# Nanobody variants against a PemK-like toxin

The starting design is a 125-residue nanobody that sits against a PemK-like, MazF-like toxin from an Atribacteria type II toxin-antitoxin system.

Target: MRVGDVVRWSNFPDPRYPQPIDKARWFICLGKSSSITPPVFFYIHTTTTQIQKFQPGGPRENHPHLIFNAGEFGFEETCIIDCTEDFYSYSESDINRNASNIEIKGKLDKSTLIAIYNMINESSNIPKATKRIIRESLGLIGITGLKQPK

Starting binder: DVQLVESGGGLVQAGGSLRLSCAASGFTVSNSYMYWGRQAPGKGREWVSGIKAGGGSTAYASSVKGRFTISRDNAKNTLYLQMNNLKPEDTALYYCAKARGRGGHPGVVNDDDYWGQGTQVTVSS

Structure prediction before any mutation:
Amino acid sequence: MRVGDVVRWSNFPDPRYPQPIDKARWFICLGKSSSITPPVFFYIHTTTTQIQKFQPGGPRENHPHLIFNAGEFGFEETCIIDCTEDFYSYSESDINRNASNIEIKGKLDKSTLIAIYNMINESSNIPKATKRIIRESLGLIGITGLKQPK
Amino acid sequence: DVQLVESGGGLVQAGGSLRLSCAASGFTVSNSYMYWGRQAPGKGREWVSGIKAGGGSTAYASSVKGRFTISRDNAKNTLYLQMNNLKPEDTALYYCAKARGRGGHPGVVNDDDYWGQGTQVTVSS
């Protein structure tokens, strides 16, 4: 699991349900906190079923977002990230426990990661300290010059 | 509605142990991301340890790993922090917290989460 990875998680263990969800969930890994034991990864969720909400006239038209076409970066269907949504977090232990249901499908490029950071940095729904973790994580993979968290 | 009440703080010699408790009401502890923060004099609030809802996976700040253990008792709706091998730098006001949203941001103190009033831990050398 590395920053920038495009991740498919089958039988996703949603804590709202007693049984794992039998629908795969797709994520992008944006950050890692190694000052925590075990290390914790931060993810933004993608959706295929909400895309119409971002069209002109839709309720999320003005949400900062990115659309990925089927085939880009390992995505199998056209999907969207809403950069106003809260993150998921999973420890390295959580990932290892679920390793048989987790696939790395691809990796985002540098310019796409920069665009995501810039949109996340404008969000009031994400704590400043989390933005700092993401900025530092992107720095470790060679992305420099990112704006300070706001 | 949501209330968090910490207890179990006190004065202890370096190398000693304390167990902090956080009695919760207005919600079910096992359905929430719960965490401990601490604030030393003249410093900002620091994340110490968290426990996820459901399966209860745990995480710790590197400064406390191997010495502190977070746990919960679902029957008592109570969160705990077992603190062993205490050091003077552990001296702080310790706070229990409940994440407001889907889950917490491990390693991150979010001032908009639900917080208790804190319990003082003082470690003498």

The binder's CDR3 loop covers target strand residues Val40, Phe42, Tyr88 and Ser89 and reaches Pro127 and Thr130. CDR2 meets target Ser89 and Asp94, while the framework lies along the target's Ser35–Thr37 loop. Numbering is sequential along each chain.

All structures and binding effects here are computed, not measured.

## Threonine 58 to leucine, arginine 102 to isoleucine, histidine 105 to asparagine, asparagine 110 to aspartate

Problem: Binder Thr58 grazes target Thr37, while Arg102, His105 and Asn110 meet target Tyr88, Phe42 and Pro127, respectively. What are these mutations likely to do to binding?

Solution: Likely diminish it greatly. No reliable pose is predicted, and no single mutation can be blamed.

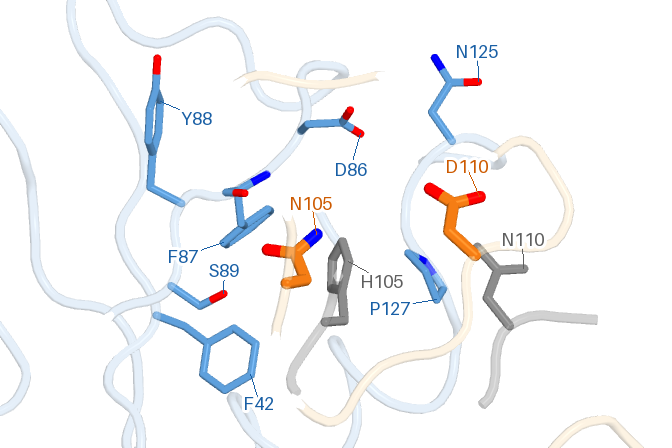
Histidine 105 to asparagine and asparagine 110 to aspartate (old gray, new orange), with target Phe42 and Pro127 (blue). Dashes in these pictures mark polar contacts in a single prediction; the discussion ignores those that don't recur across predictions.

## Proline 106 to phenylalanine

Problem: Binder Pro106 rests against target Val40, Phe42 and Ser89. Does this mutation tend to improve or spoil binding?

Solution: It tends to improve predicted binding, giving a new running best. Phe106 keeps only Val40, while binder His105 shifts toward target Tyr88 and Ser89. The contacts leave the gain unexplained.

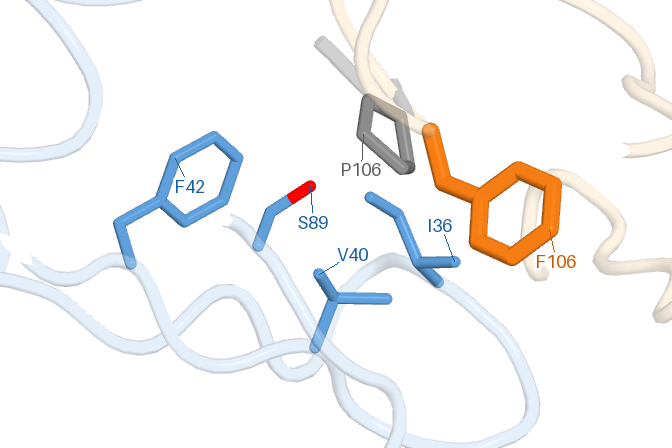
Proline 106 to phenylalanine, with target Val40 and Phe42.

## Threonine 58 to glycine, glycines 103 and 107 to arginine, asparagine 110 to serine

Problem: Binder Thr58, Gly103 and Gly107 brush target Pro38, Asp86 and Ile36, respectively; Asn110 meets target Pro127. Do these mutations hurt binding?

Solution: Yes, predicted binding suffers badly, with no dependable pose. The arginines may crowd the interface.

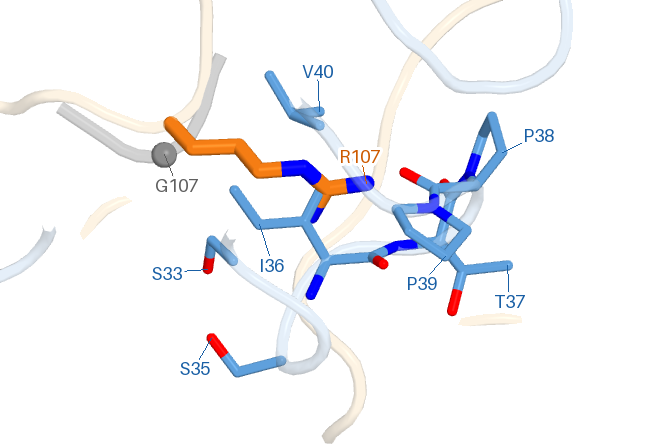
Glycine 107 to arginine, overlaid on the earlier pose, with target Ile36 and Val40.

## Lysine 52 to tryptophan, phenylalanine 106 to proline, aspartate 112 to asparagine

Problem: Binder Lys52 hydrogen-bonds to target Ser89's backbone, Phe106 touches target Val40, and Asp112 lacks steady contact. What is the likely effect on binding?

Solution: Likely an enhancement, and all three mutations carry forward. Trp52 keeps the backbone bond, bonds to Ser89's side chain and covers target Val40, Tyr90 and Ser91. Its broad ring plausibly suits these strands, though its effect is not isolated. Restored Pro106 regains target Phe42.

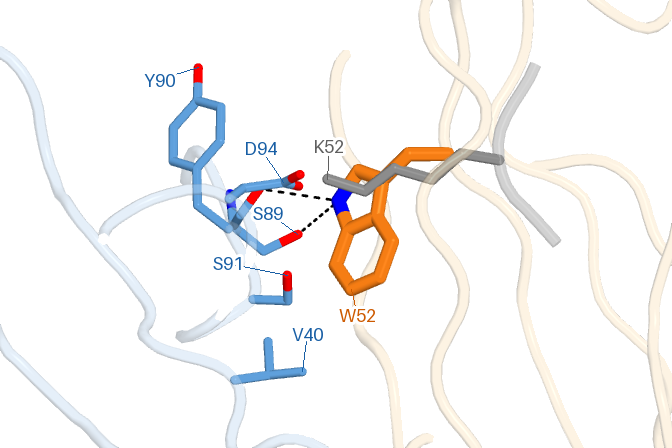
Lysine 52 to tryptophan, with target Val40, Ser89 and Tyr90.

## Serine 57 to tyrosine, glycine 101 to serine, asparagine 110 to serine

Problem: Binder Ser57 hydrogen-bonds to target Asp94, Gly101 skims target Asp86, and Asn110 meets target Pro127. Does this variant improve or spoil binding?

Solution: It is predicted to spoil it severely. No convincing pose emerges; tyrosine may be too bulky beside Asp94.

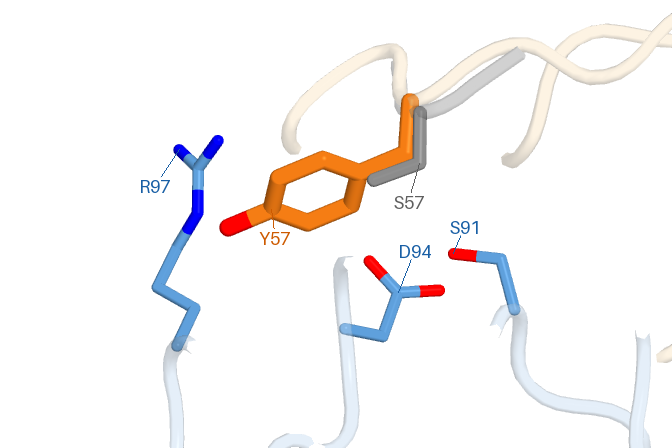
Serine 57 to tyrosine, with target Asp94 and Arg97.

## Valine 29 to phenylalanine, glycine 55 to serine, glycine 103 to tyrosine, asparagine 110 to aspartate

Problem: Binder Val29 (CDR1) and Gly55 (CDR2) lack steady contacts, Gly103 grazes target Asp86 and Phe87, and Asn110 meets target Pro127. Do these mutations hurt binding?

Solution: No, they help predicted binding, and this becomes the running best. Tyr103 lies against target Tyr88 and Tyr90, its backbone bonding to Ser89. Phe29 makes no lasting contact, Ser55 brushes target Asp94, and Asp110 keeps Pro127. Aromatic packing may contribute to the joint gain.

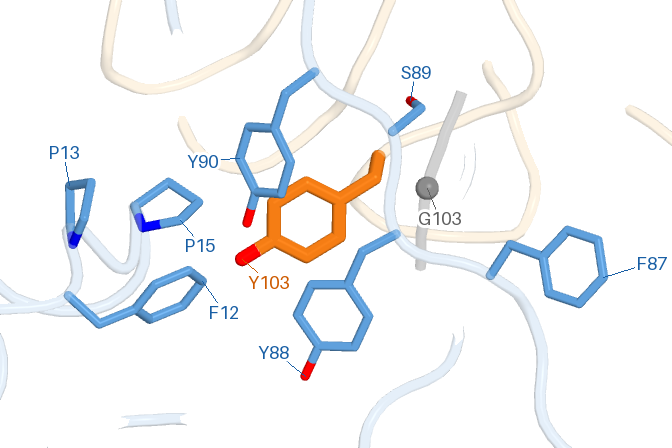
Glycine 103 to tyrosine, with target Tyr88 and Tyr90.

## Arginine 102 to threonine, tyrosine 103 to arginine, histidine 105 and proline 106 to asparagine

Problem: In order, these CDR3 residues touch target Pro15, Tyr88, Phe87 and Val40. What are the mutations likely to do to binding?

Solution: Likely diminish it sharply. The pose becomes uncertain, perhaps because so much ring packing disappears together.

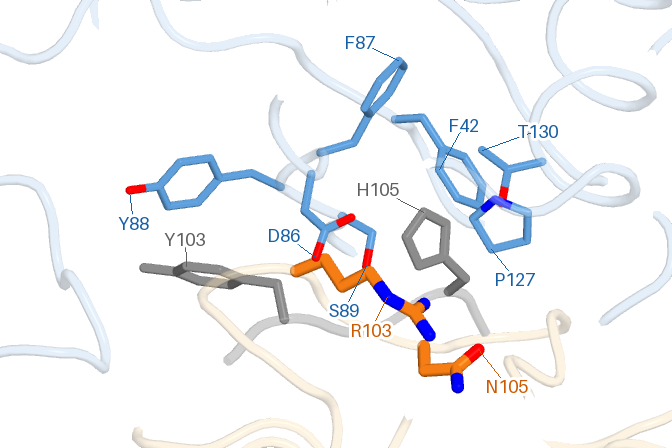
Tyrosine 103 to arginine and histidine 105 to asparagine, with target Phe87 and Tyr88.

## Glycine 54 to aspartate, arginine 100 to isoleucine, arginine 102 to glutamine, tyrosine 103 to arginine

Problem: Binder Gly54 skims target Pro15, Arg100 skims target Asn125, Arg102 meets target Pro15 and Arg16, and Tyr103 covers target Tyr88 and Tyr90. Is binding improved or spoiled?

Solution: Predicted binding is badly spoiled. Asp54 gains Pro15, but Ile100 and Gln102 make little contact, and Arg103 bonds to Tyr88 while losing Tyr90. Lost packing seemingly outweighs relief of the charge repulsion with Arg16.

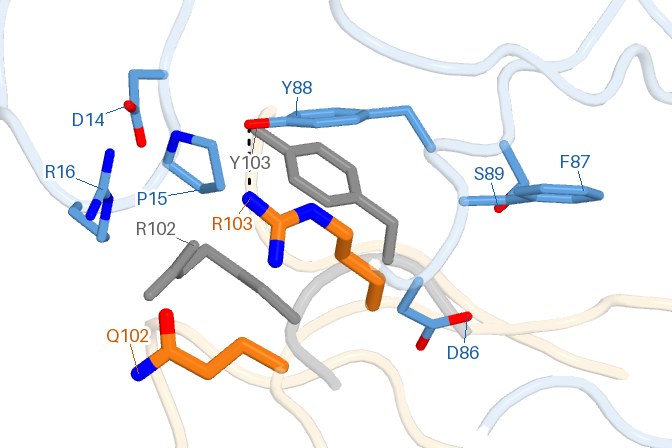
Tyrosine 103 to arginine and arginine 102 to glutamine, with target Arg16 and Tyr88.

## Valine 108 to histidine

Problem: Binder Val108 sits on target Pro127 and Ala129. Does this mutation hurt binding?

Solution: Yes, it hurts modelled binding. His108 moves to target Ile133, and binder His105 loses target Phe42 and Phe87, suggesting that the larger ring displaces CDR3.

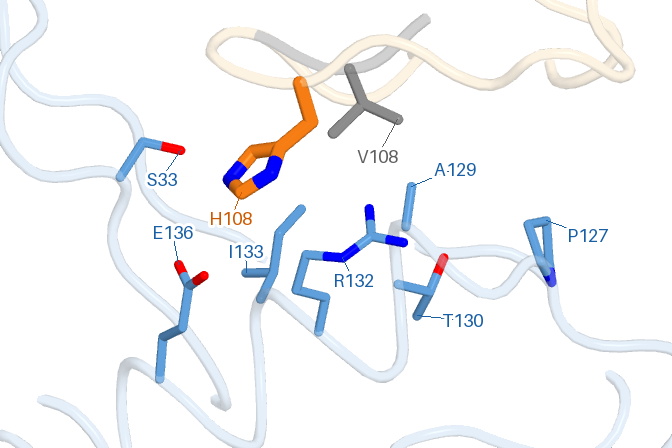
Valine 108 to histidine, with target Pro127, Ala129 and Ile133.

## Glycine 54 to histidine, serine 57 to lysine, arginine 100 to tyrosine

Problem: Binder Gly54 and Arg100 graze target Pro15 and Asn125, respectively; Ser57 hydrogen-bonds to target Asp94 and Arg97. What is likely to happen to binding?

Solution: It likely falls steeply, with no trustworthy pose. Lysine may be too long here, or repelled by Arg97.

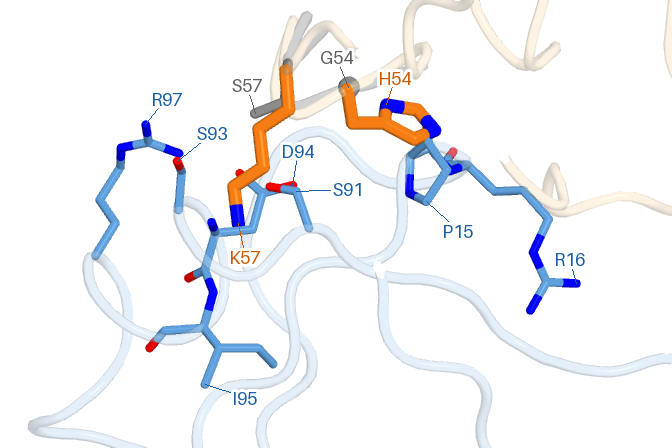
Serine 57 to lysine and glycine 54 to histidine, overlaid on the earlier pose, with target Pro15, Asp94 and Arg97.

## Threonine 58 to isoleucine

Problem: Binder Thr58 lightly touches target Thr37 and Pro38. Does this mutation tend to improve or spoil binding?

Solution: It tends to spoil predicted binding. Ile58 makes the same light contacts, but packing against target Pro15 and Ser91 is lost, so the effect may be indirect.

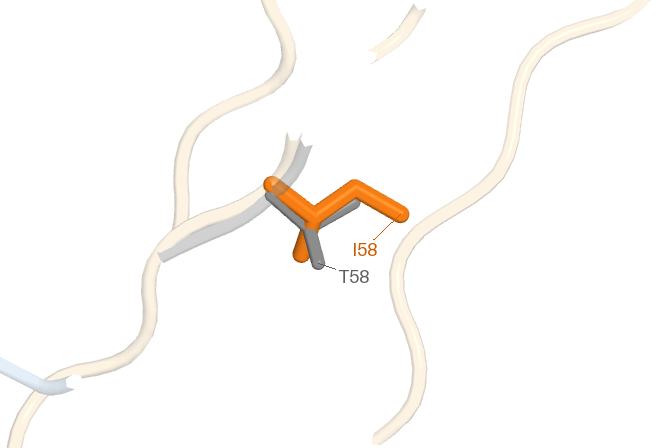
Threonine 58 to isoleucine, with no target residue near enough to draw.

## Alanine 99 to serine, glycine 101 to tyrosine, tyrosine 103 to glycine

Problem: Binder Ala99 lacks steady contact, Gly101 brushes target Asp86, and Tyr103 covers target Tyr88 and Tyr90. Do these mutations hurt binding?

Solution: Yes, computed binding weakens. Gly103 loses that packing and bonds through its backbone to Asp86. Tyr101 meets target Asp86 and Asn125–Pro127, perhaps compensating in part.

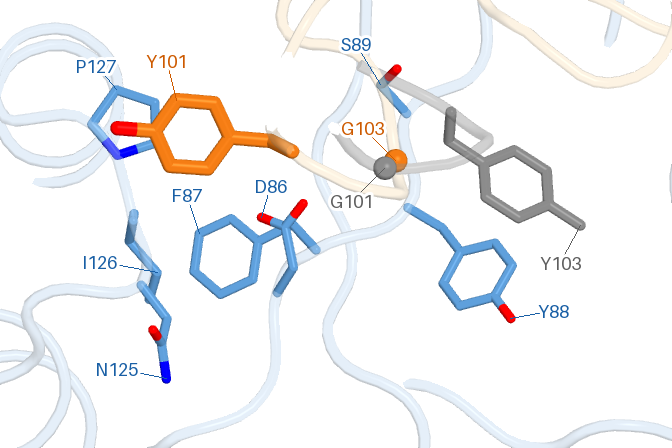
Tyrosine 103 to glycine and glycine 101 to tyrosine, with target Asp86, Tyr88 and Pro127.

## Tryptophan 52 to asparagine, tyrosine 103 to glycine, histidine 105 to tyrosine

Problem: Binder Trp52 and Tyr103 both touch target Tyr90, while His105 meets target Phe42 and Phe87. What are these mutations likely to do to binding?

Solution: Likely diminish it greatly. No clear pose remains, possibly because two large rings vanish and another grows.

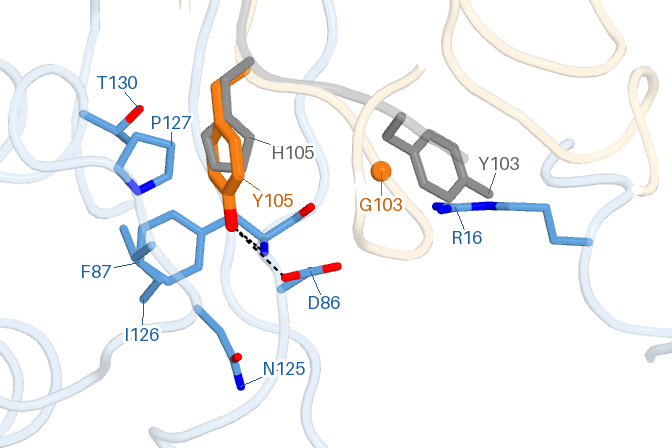
Histidine 105 to tyrosine and tyrosine 103 to glycine, with target Asp86 and Phe87.

## Histidine 105 to leucine

Problem: Binder His105 nestles among target Phe42, Phe87, Ile126 and Pro127, hydrogen-bonding to Asp86 and Thr130. Does leucine improve or spoil binding?

Solution: It spoils predicted binding severely. Leu105 retains most of the packing but neither hydrogen bond, suggesting that this pocket needs polar partners as well as bulk.

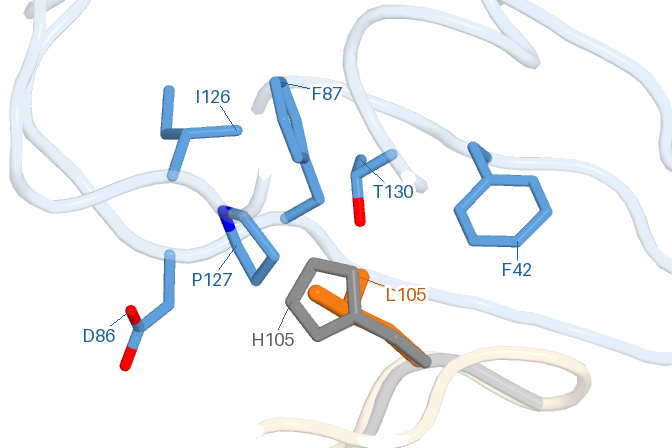
Histidine 105 to leucine, with target Phe42, Asp86 and Thr130.

## Tyrosine 103 to alanine

Problem: Binder Tyr103 engages target Tyr88, Ser89 and Tyr90. Does this mutation hurt binding?

Solution: Yes, the predicted loss is large. Ala103 merely grazes target Asp86–Tyr88, and the binder's packing against target Pro15 disappears. This lone mutation supports the ring's role as an anchor.

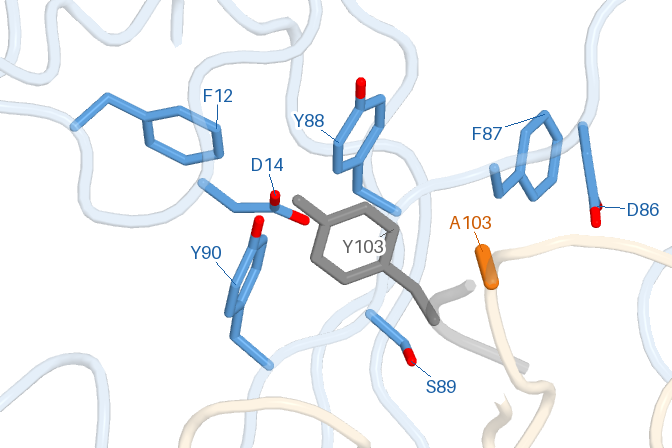
Tyrosine 103 to alanine, with target Tyr88 and Tyr90.

## Tryptophan 52 to asparagine, tyrosine 103 to glycine, glycine 107 to proline, asparagine 112 to aspartate

Problem: Binder Trp52 and Tyr103 hold the target's Ser89 strand, Gly107 skims target Ile36, and Asn112 lacks steady contact. What is the likely effect on binding?

Solution: Likely a steep decline, with no settled pose. Losing both rings is a plausible cause, and proline may also strain CDR3.

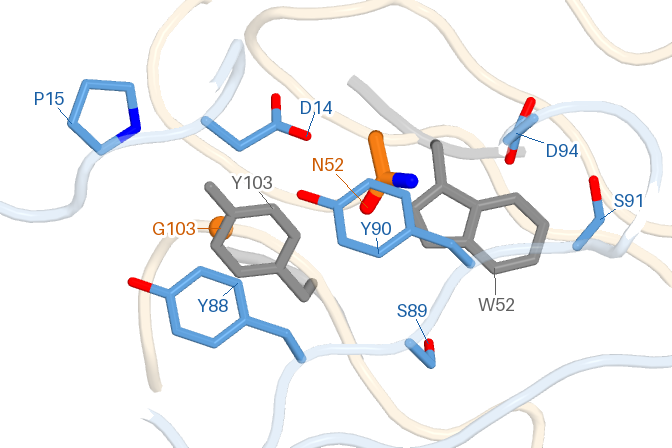
Tryptophan 52 to asparagine and tyrosine 103 to glycine, with target Tyr88, Ser89 and Tyr90.

## What this target wants

The best variant overall, predicted to bind far better than the start, carries valine 29 to phenylalanine, lysine 52 to tryptophan, glycine 55 to serine, glycine 103 to tyrosine, asparagine 110 to aspartate and aspartate 112 to asparagine.

Final binder: DVQLVESGGGLVQAGGSLRLSCAASGFTFSNSYMYWGRQAPGKGREWVSGIWAGSGSTAYASSVKGRFTISRDNAKNTLYLQMNNLKPEDTALYYCAKARGRYGHPGVVDDNDYWGQGTQVTVSS

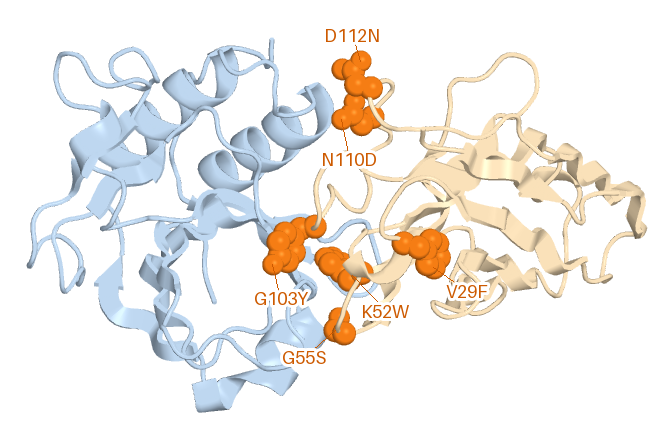
The final complex, with the target pale blue, the binder pale orange and side chains differing from the start as orange spheres.

The predictions favor large aromatics at binder positions 52 and 103, against the target's Tyr88–Ser91 strand, and histidine at 105, which both packs and hydrogen-bonds. Single mutations support Tyr103 and His105, as well as compact Val108 and Thr58. Evidence for Trp52, and for small, polar Ser57 beside target Asp94 and Arg97, comes only from combined mutations. Binder position 106 accepts nonpolar proline or phenylalanine against target Val40.

The predictions disfavor removing the aromatic anchors, trading His105's hydrogen bonds for hydrophobic packing alone, and, more tentatively, adding bulk at binder positions 57, 107 or 108.